Engineering an antibody against an ArsR/SmtB family transcription factor

A glutamate at the end of a helix sits in the middle of this binding site, flanked by nonpolar side chains on one side and a charged loop on the other. It belongs to an ArsR/SmtB family transcription factor from Vibrio taketomensis, of which the target sequence may represent a single domain. The binder is an antibody Fv. Every structure and outcome described here is computed, and none has been confirmed by experiment.

Target sequence: MNEQQLAIQADFFKALAHPARLQIIMLLAEGEKCVCEINDALTLDMSVISRHLKQLQDVKVLSSERKGKNVFYKLEMTCVLNFIECSYTKQNPNVCTCGSC

Starting antibody: VH: QVQLVQSGGGVVQPGRSLKLSCLASGYLFELYSMNWVKQRPGRGLEWIGRISAITDTLHYNQDFKDRFTISRDKSKNTLYLQMNSLRPEDTAVYYCARLIGNSLLDWGQGTLVTVSS VL: DIQMTQSPSTLSASVGDRVTITCKASENLYDTLSWYQQKPGKAPKLLIYGADTLHTGVPSRFSGSGSGTDFTLTISSLQPDDFATYYCGQQFHNPLTFGQGTKVEVK

The two are predicted to dock like this:
Amino acid sequence: MNEQQLAIQADFFKALAHPARLQIIMLLAEGEKCVCEINDALTLDMSVISRHLKQLQDVKVLSSERKGKNVFYKLEMTCVLNFIECSYTKQNPNVCTCGSC
Amino acid sequence: QVQLVQSGGGVVQPGRSLKLSCLASGYLFELYSMNWVKQRPGRGLEWIGRISAITDTLHYNQDFKDRFTISRDKSKNTLYLQMNSLRPEDTAVYYCARLIGNSLLDWGQGTLVTVSS
Amino acid sequence: DIQMTQSPSTLSASVGDRVTITCKASENLYDTLSWYQQKPGKAPKLLIYGADTLHTGVPSRFSGSGSGTDFTLTISSLQPDDFATYYCGQQFHNPLTFGQGTKVEVK
Repeated sequence: MNEQQLAIQADFFKALAHPARLQIIMLLAEGEKCVCEINDALTLDMSVISRHLKQLQDVKVLSSERKGKNVFYKLEMTCVLNFIECSYTKQNPNVCTCGSC
Repeated sequence: QVQLVQSGGGVVQPGRSLKLSCLASGYLFELYSMNWVKQRPGRGLEWIGRISAITDTLHYNQDFKDRFTISRDKSKNTLYLQMNSLRPEDTAVYYCARLIGNSLLDWGQGTLVTVSS
Repeated sequence: DIQMTQSPSTLSASVGDRVTITCKASENLYDTLSWYQQKPGKAPKLLIYGADTLHTGVPSRFSGSGSGTDFTLTISSLQPDDFATYYCGQQFHNPLTFGQGTKVEVK
């Protein structure tokens, strides 16, 4: 992996490094949503949410598609959920996710 | 491995209440939307409702909204279905299921509820 | 509510046959259609999501196609394990809805 590819990976991790963007990823785990549905869940300004969605889309974590009158966002990089789960489990060792509780 | 283990079913008389449980393991329970699905004998699948990830927002099929309540206890990794004022037409197998990517990916084994006098 | 209509309701087939099941939706689903397999006494299992994408571990003899309102599940060469009831479903719009099912049984 050369320096340019390492920079791309670093930009990817920077895109994940925000609580609102992590919440957007987790909301989209169940399926695609329009901006209004994401806004209803997070109660942030529409302009703030749009900026977060663009940042995640720019690094290919999300994709978007117009369906009728609305633009829908879809989680493409589902492996991010596994990374979040792994990190959360290490940060909270009393949380049971292993199937033996 | 993801597992959804259901309990709490049985035979009850009309007008009574019953609370079904669905114990989740193998994933971070609070990250995902959880659903209840009804299947009457000889009939297809009917969605009851969902508790959404993160916010725990509730969405119900209007046919069940008045008598059925969905909840979960994140500390016990358990999803619940509270069924009140039970009627003979509530006789069914009830499934819990995890919603991922617009699909019900993981399903519990089902819990039989029989409502008869 | 989005109605999902499957055809046929029952299908008699032999091992090795090509089996085709159709599902029609009352509204445009784009590609957000799933197929499930259910055997007696068992929970449904996801086979296909996004109309045409096989879920992990599903045999390649299963395939899905279609978009919009018309969708098809195909089993290219029926195996003994494939005798079951199949459901299409949409989880894009609330309430989530399913087809009435197609029972594939031994001829």

Residues are numbered sequentially along each chain, without an antibody numbering scheme. The central glutamate is target Glu30. In the starting design it forms a salt bridge with heavy-chain Arg50, accepts a hydrogen bond from heavy-chain Ser33 and lies against CDR-H3. CDR-H1 and CDR-H2 cover the helical surface around target Met26, Glu85 and Tyr88, while the light chain reaches target Lys67 and Phe72 on the strands. Each step alters the working design, meaning the best so far, and is compared with it.

The first step, heavy-chain Tyr32Arg + Ile54Met, makes the antibody much less likely to bind, by the model. The tyrosine packs against target Ala29 and Glu85 and hydrogen-bonds to the latter. Arginine replaces these contacts with a salt bridge to Glu85, and the backbone of heavy-chain Leu28 loses its own hydrogen bond to that residue. Methionine touches target Met26 as isoleucine does. A surface salt bridge may be poor compensation for aromatic packing, although either change could be responsible. Both are discarded.

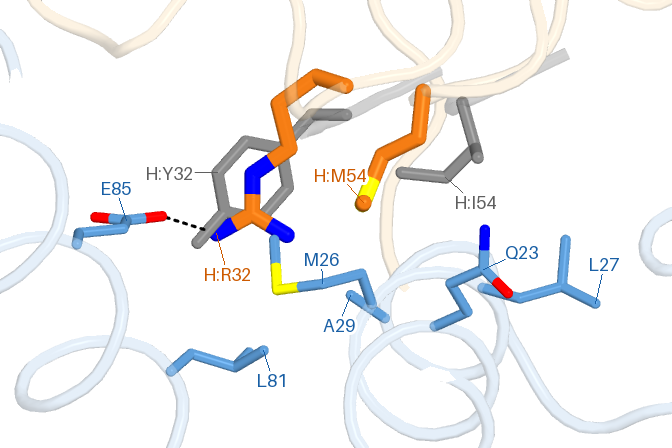
Heavy-chain Tyr32Arg + Ile54Met near target Met26, Ala29 and Glu85, with old side chains in gray, new ones in orange and target residues in blue. The close-ups each come from a single predicted structure, whose polar contacts are dashed; a bond that most other predictions lack is treated as absent in the text.

With heavy-chain Ser33Ala + Ile54Val, predicted affinity increases. Alanine still packs on target Glu30 but cannot hydrogen-bond through its side chain, and heavy-chain Ser52 takes up that role. Valine, though smaller than isoleucine, extends its contacts from target Met26 to Gln23 and Leu27, which suggests that a compact branched group settles better against this helix. The credit cannot be divided, and both changes enter the working design.

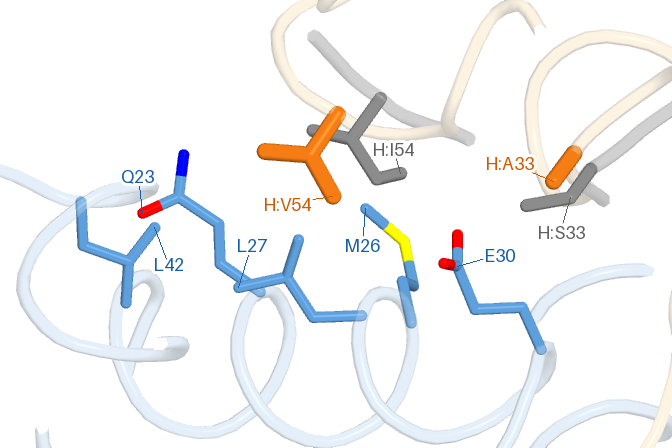
Heavy-chain Ser33Ala + Ile54Val beside target Gln23, Met26, Leu27 and Glu30.

Heavy-chain Asn102Ser + light-chain Phe92Gly gives a far poorer predicted binder. The asparagine in CDR-H3 packs on target Gly31 and hydrogen-bonds to the backbone of Glu32, whereas the shorter serine retains only the backbone bond to Glu30. In CDR-L3, glycine makes no steady contact where the phenyl ring lay against target Glu32 and Phe72. The combined loss of contacts around Glu32 probably explains the decline, and the pair is dropped.

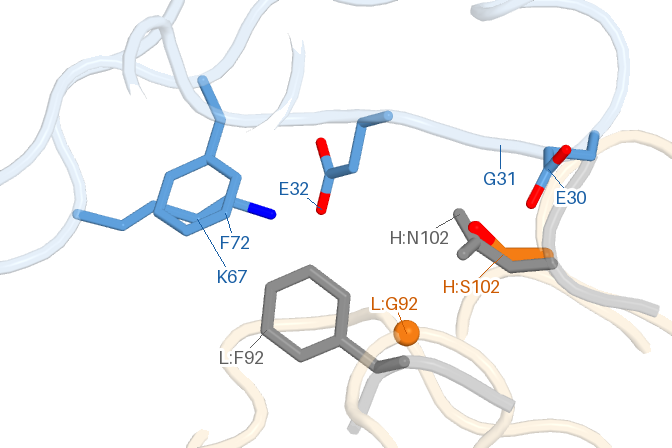
Heavy-chain Asn102Ser + light-chain Phe92Gly with target Glu30, Gly31, Glu32 and Phe72.

Light-chain Thr32Ile is computed to be favorable. This CDR-L1 position only grazes target Glu32 and Lys67 with either side chain, and light-chain Phe92 actually loses its packing on Glu32. The contacts do not explain the gain. Isoleucine keeps the branched shape of threonine while removing the hydroxyl, so it might help the loop pack internally. The change is carried forward.

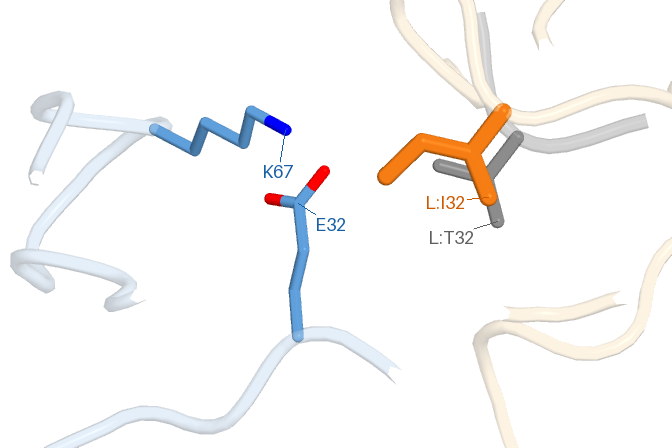
Light-chain Thr32Ile near target Glu32 and Lys67.

Predicted affinity decreases with heavy-chain Gly101Tyr. The backbone hydrogen bonds from this CDR-H3 position to target Ala29 and Glu30 survive, and the ring adds packing on Ala29, Thr78 and Leu81. Heavy-chain Leu23 and Asn77 also gain contact with target Gly99. More contact evidently need not mean a better design. One possible reason is that the loop relies on the backbone freedom of glycine to approach the helix end without strain. Glycine stays.

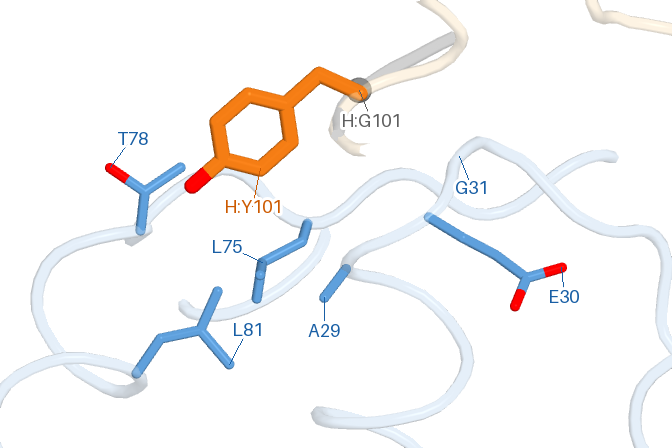
Heavy-chain Gly101Tyr among target Ala29, Glu30, Thr78 and Leu81.

Heavy-chain Ile100Glu + light-chain Tyr30Thr is computed to be strongly unfavorable. The model cannot place this antibody on the target with confidence, so only the old contacts can be read. The isoleucine lies at the fringe of target Ala29 and Glu30, while the tyrosine packs on target Lys67 and hydrogen-bonds to the backbone of Gly68. An added carboxylate near Glu30 could be repelled, and threonine offers little surface to the lysine, but these remain conjectures. Neither change is kept.

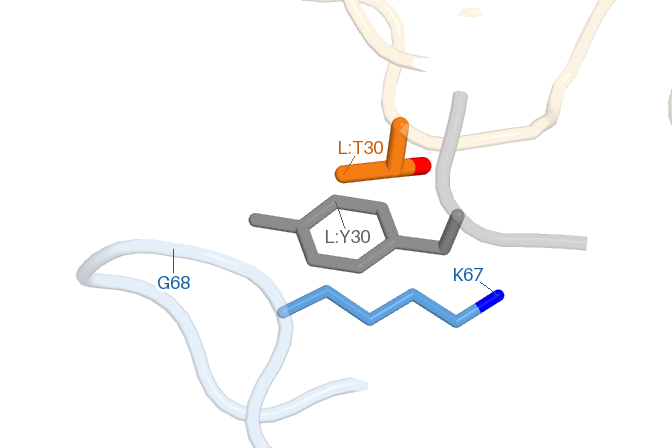
Light-chain Tyr30Thr beside target Lys67 and Gly68.

After heavy-chain Arg50Asn + light-chain Tyr30Ser, the antibody is far less likely to bind, by the model. Asparagine, short and neutral, makes no lasting contact in place of the salt bridge to target Glu30, and the hydrogen bond from heavy-chain Ser52 disappears too. Serine in the light chain still touches target Lys67 but loses the bond to Gly68. Leaving the central carboxylate without these partners is a plausible cost, though the smaller light-chain residue may contribute. The working design remains as it was.

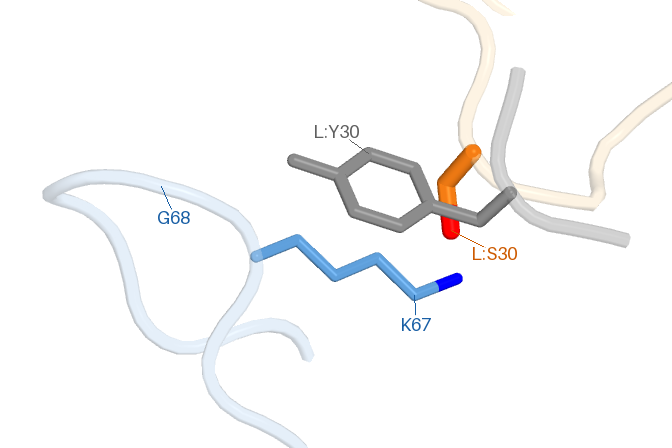
Light-chain Tyr30Ser next to target Lys67 and Gly68.

Heavy-chain Ser52Arg lowers predicted affinity sharply. It trades a hydrogen bond to target Glu30 for a salt bridge, but also brings a positive charge close to target Lys33. Since heavy-chain Arg50 already pairs with the glutamate, a second arginine probably adds more crowding and repulsion than attraction. New light-chain contacts with target Lys67 and Glu32 do not make up the difference, and serine is retained.

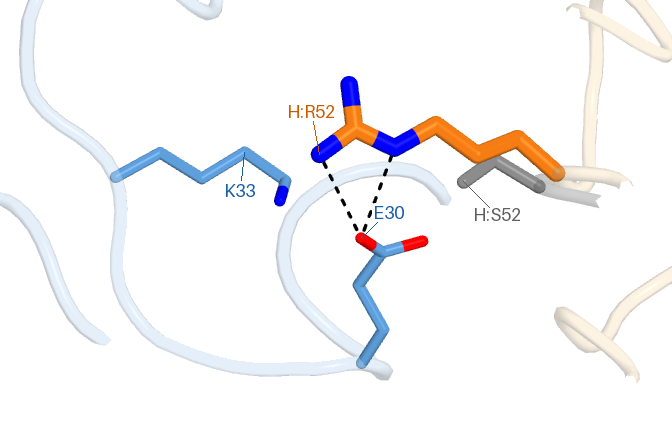
Heavy-chain Ser52Arg with target Glu30 and Lys33.

Heavy-chain Gly26Leu leaves predicted affinity about the same. The glycine in CDR-H1 forms a backbone hydrogen bond with target Thr97, in the loop near the C-terminus. Leucine loses this bond and merely brushes Thr97 and Cys98, which implies that the bond contributes little. With nothing gained, the change is set aside.

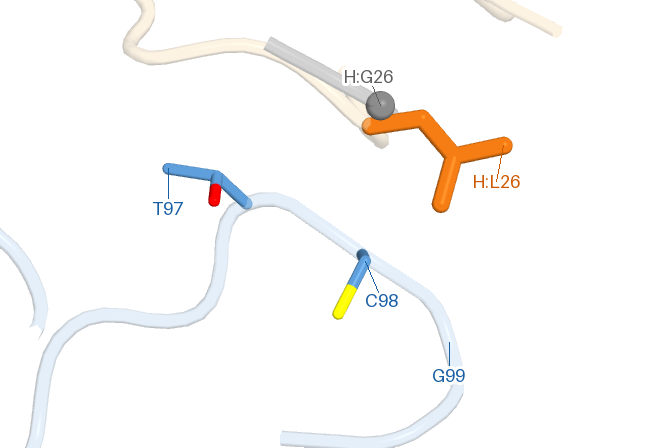
Heavy-chain Gly26Leu alongside target Thr97, Cys98 and Gly99.

Heavy-chain Thr55Leu is computed to be roughly neutral. Both side chains make only glancing contact with target Ala41, so the larger nonpolar group seems to find little to bury against. Elsewhere, heavy-chain Tyr27, Tyr32 and Val54 lose contacts with target Thr97, Ala29 and Gln23, respectively, at no clear cost. The working design keeps threonine.

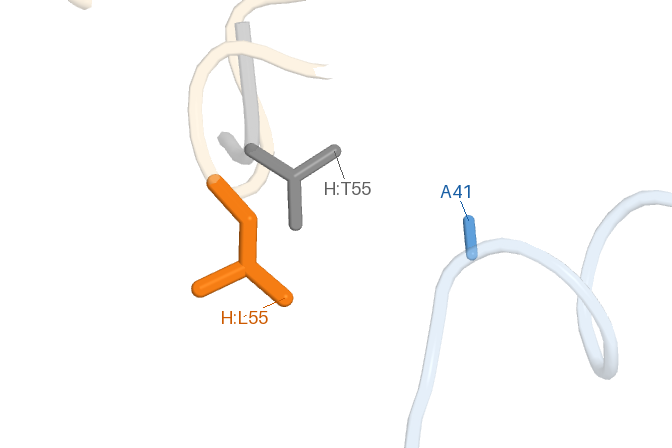
Heavy-chain Thr55Leu near target Ala41.

Light-chain Tyr30Asp + Phe92Trp yields a poorer predicted binder. Aspartate forms a salt bridge with target Lys67 and still packs against it, but gives up the hydrogen bond to Gly68. Tryptophan keeps the contact with target Phe72 and also reaches Lys67. The lysine may be better served by a ring along its hydrocarbon stem than by a charge at its tip, or the tryptophan may be too bulky here. This step cannot distinguish the two, and both changes are rejected.

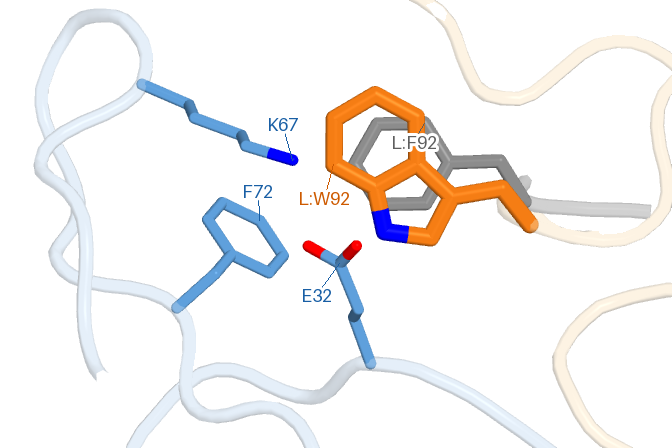
Light-chain Phe92Trp with target Glu32, Lys67 and Phe72.

For heavy-chain Leu99Asn + Asn102Gln, the computed effect is very unfavorable. No reliable arrangement of the complex emerges. In the working design, the leucine packs on target Glu30 and the asparagine fits along Glu30, Gly31 and Glu32. Making the first polar and lengthening the second by a methylene may spoil the close match between CDR-H3 and this stretch of the target. Both original residues stay.

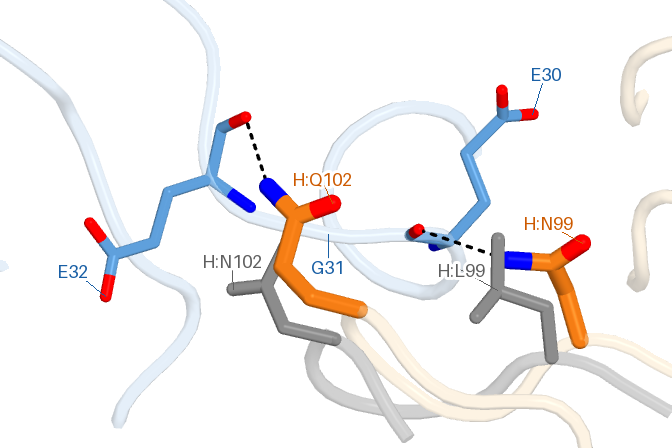
Heavy-chain Leu99Asn + Asn102Gln beside target Glu30, Gly31 and Glu32.

With heavy-chain Gly26Arg, the antibody is about as likely to bind as before, by the model. The backbone bond to target Thr97 persists, and the long charged side chain adds no contact. Together with the leucine result, this suggests a tolerant position at the rim of the interface. The change is not adopted.

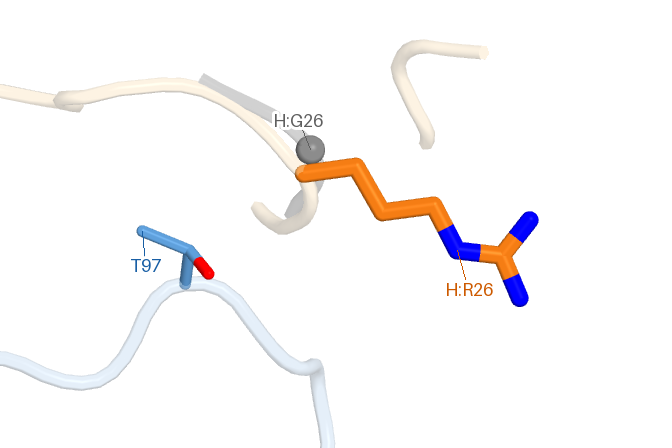
Heavy-chain Gly26Arg next to target Thr97.

Heavy-chain Ile100Pro causes a large drop in predicted affinity. The isoleucine hardly meets target Ala29 and Glu30, yet without it the model finds no convincing way to seat the antibody. Proline restricts the backbone and removes an amide hydrogen, right beside the bonds made by heavy-chain Gly101 and Asn102. Position 100 may therefore matter mainly for the shape of CDR-H3, which would also fit the earlier result involving glutamate. Isoleucine remains.

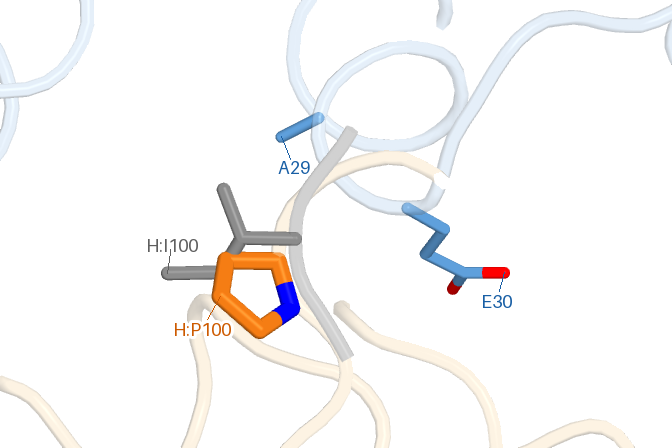
Heavy-chain Ile100Pro near target Ala29 and Glu30.

Heavy-chain Leu28Thr + Tyr32Asp makes a much poorer predicted binder. Again the placement is too uncertain for new contacts to be described. In the working design, the leucine packs on target Glu85 and Tyr88, with a backbone hydrogen bond to Glu85, and the tyrosine now rests on Ala29 and Leu81. Smaller polar residues would be expected to cover this surface poorly, and aspartate could repel Glu85. The pair is discarded.

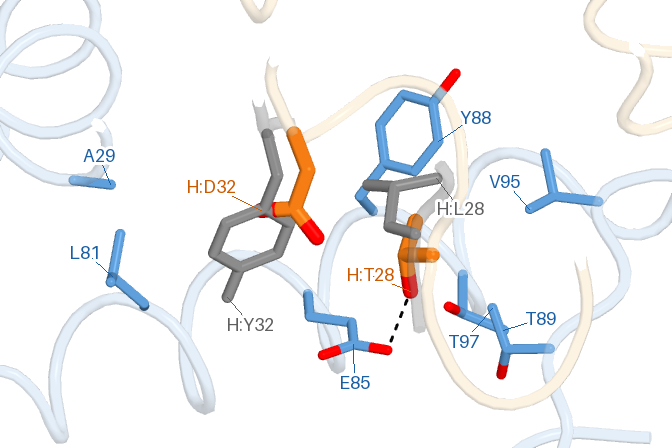
Heavy-chain Leu28Thr + Tyr32Asp with target Ala29, Leu81, Glu85 and Tyr88.

Heavy-chain Thr55Asn + light-chain Tyr30Trp makes the antibody more likely to bind, by the model. Asparagine sits lightly against target Gln23 and Ala41. Tryptophan packs on target Lys67 without the hydrogen bond to Gly68, while heavy-chain Ser52 loses its bond to target Glu30 and heavy-chain Tyr32 its contact with target Ala29. Neither hydrogen bond, then, appears essential. A broader ring against the lysine is a reasonable explanation, consistent with the declines whenever a small residue occupied this position, but light-chain position 30 is never changed alone. Both changes are kept.

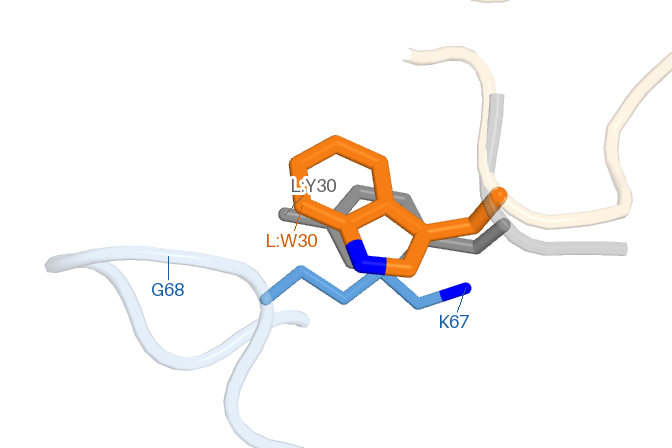
Light-chain Tyr30Trp beside target Lys67 and Gly68.

The resulting design is the best overall. It carries heavy-chain Ser33Ala + Ile54Val + Thr55Asn and light-chain Tyr30Trp + Thr32Ile. It is a far better predicted binder than the starting antibody, and its interface is modelled with confidence.

Final antibody: VH: QVQLVQSGGGVVQPGRSLKLSCLASGYLFELYAMNWVKQRPGRGLEWIGRISAVNDTLHYNQDFKDRFTISRDKSKNTLYLQMNSLRPEDTAVYYCARLIGNSLLDWGQGTLVTVSS VL: DIQMTQSPSTLSASVGDRVTITCKASENLWDILSWYQQKPGKAPKLLIYGADTLHTGVPSRFSGSGSGTDFTLTISSLQPDDFATYYCGQQFHNPLTFGQGTKVEVK

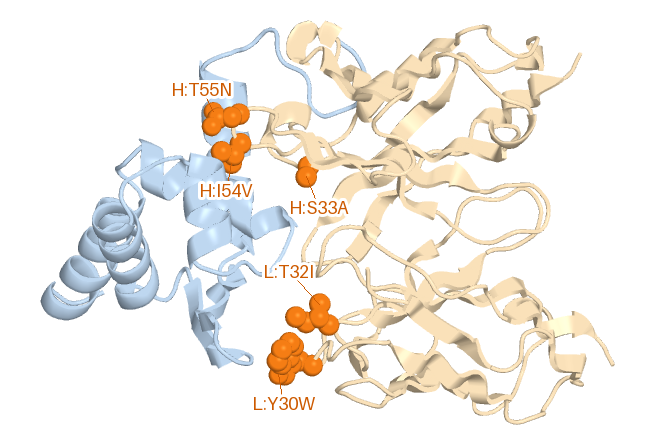
The final complex, with the target in pale blue, the antibody in pale orange and the side chains that differ from the start as orange spheres.

The predictions favor a binder built around target Glu30. In the heavy chain, this means a single arginine at position 50 for the salt bridge, with alanine at 33 and leucine at 99 packed against the glutamate. Ile100, Gly101 and Asn102 are best preserved, apparently so that CDR-H3 can hydrogen-bond along the target backbone. The neighboring helices are suited by nonpolar heavy-chain residues: a compact valine at 54 against target Met26 and Leu27, and Leu28, Leu31 and Tyr32 over target Leu81, Glu85 and Tyr88. In the light chain, the model favors tryptophan at 30 against target Lys67, phenylalanine at 92 against target Phe72, and isoleucine at 32. Heavy-chain positions 26 and 55 appear tolerant.

The predictions argue against a second arginine near target Glu30 and Lys33, and against proline at heavy-chain position 100 or a bulky ring at 101. Less directly, since the changes come in pairs, they also disfavor trading aromatic side chains for small or charged ones, even when a new salt bridge forms.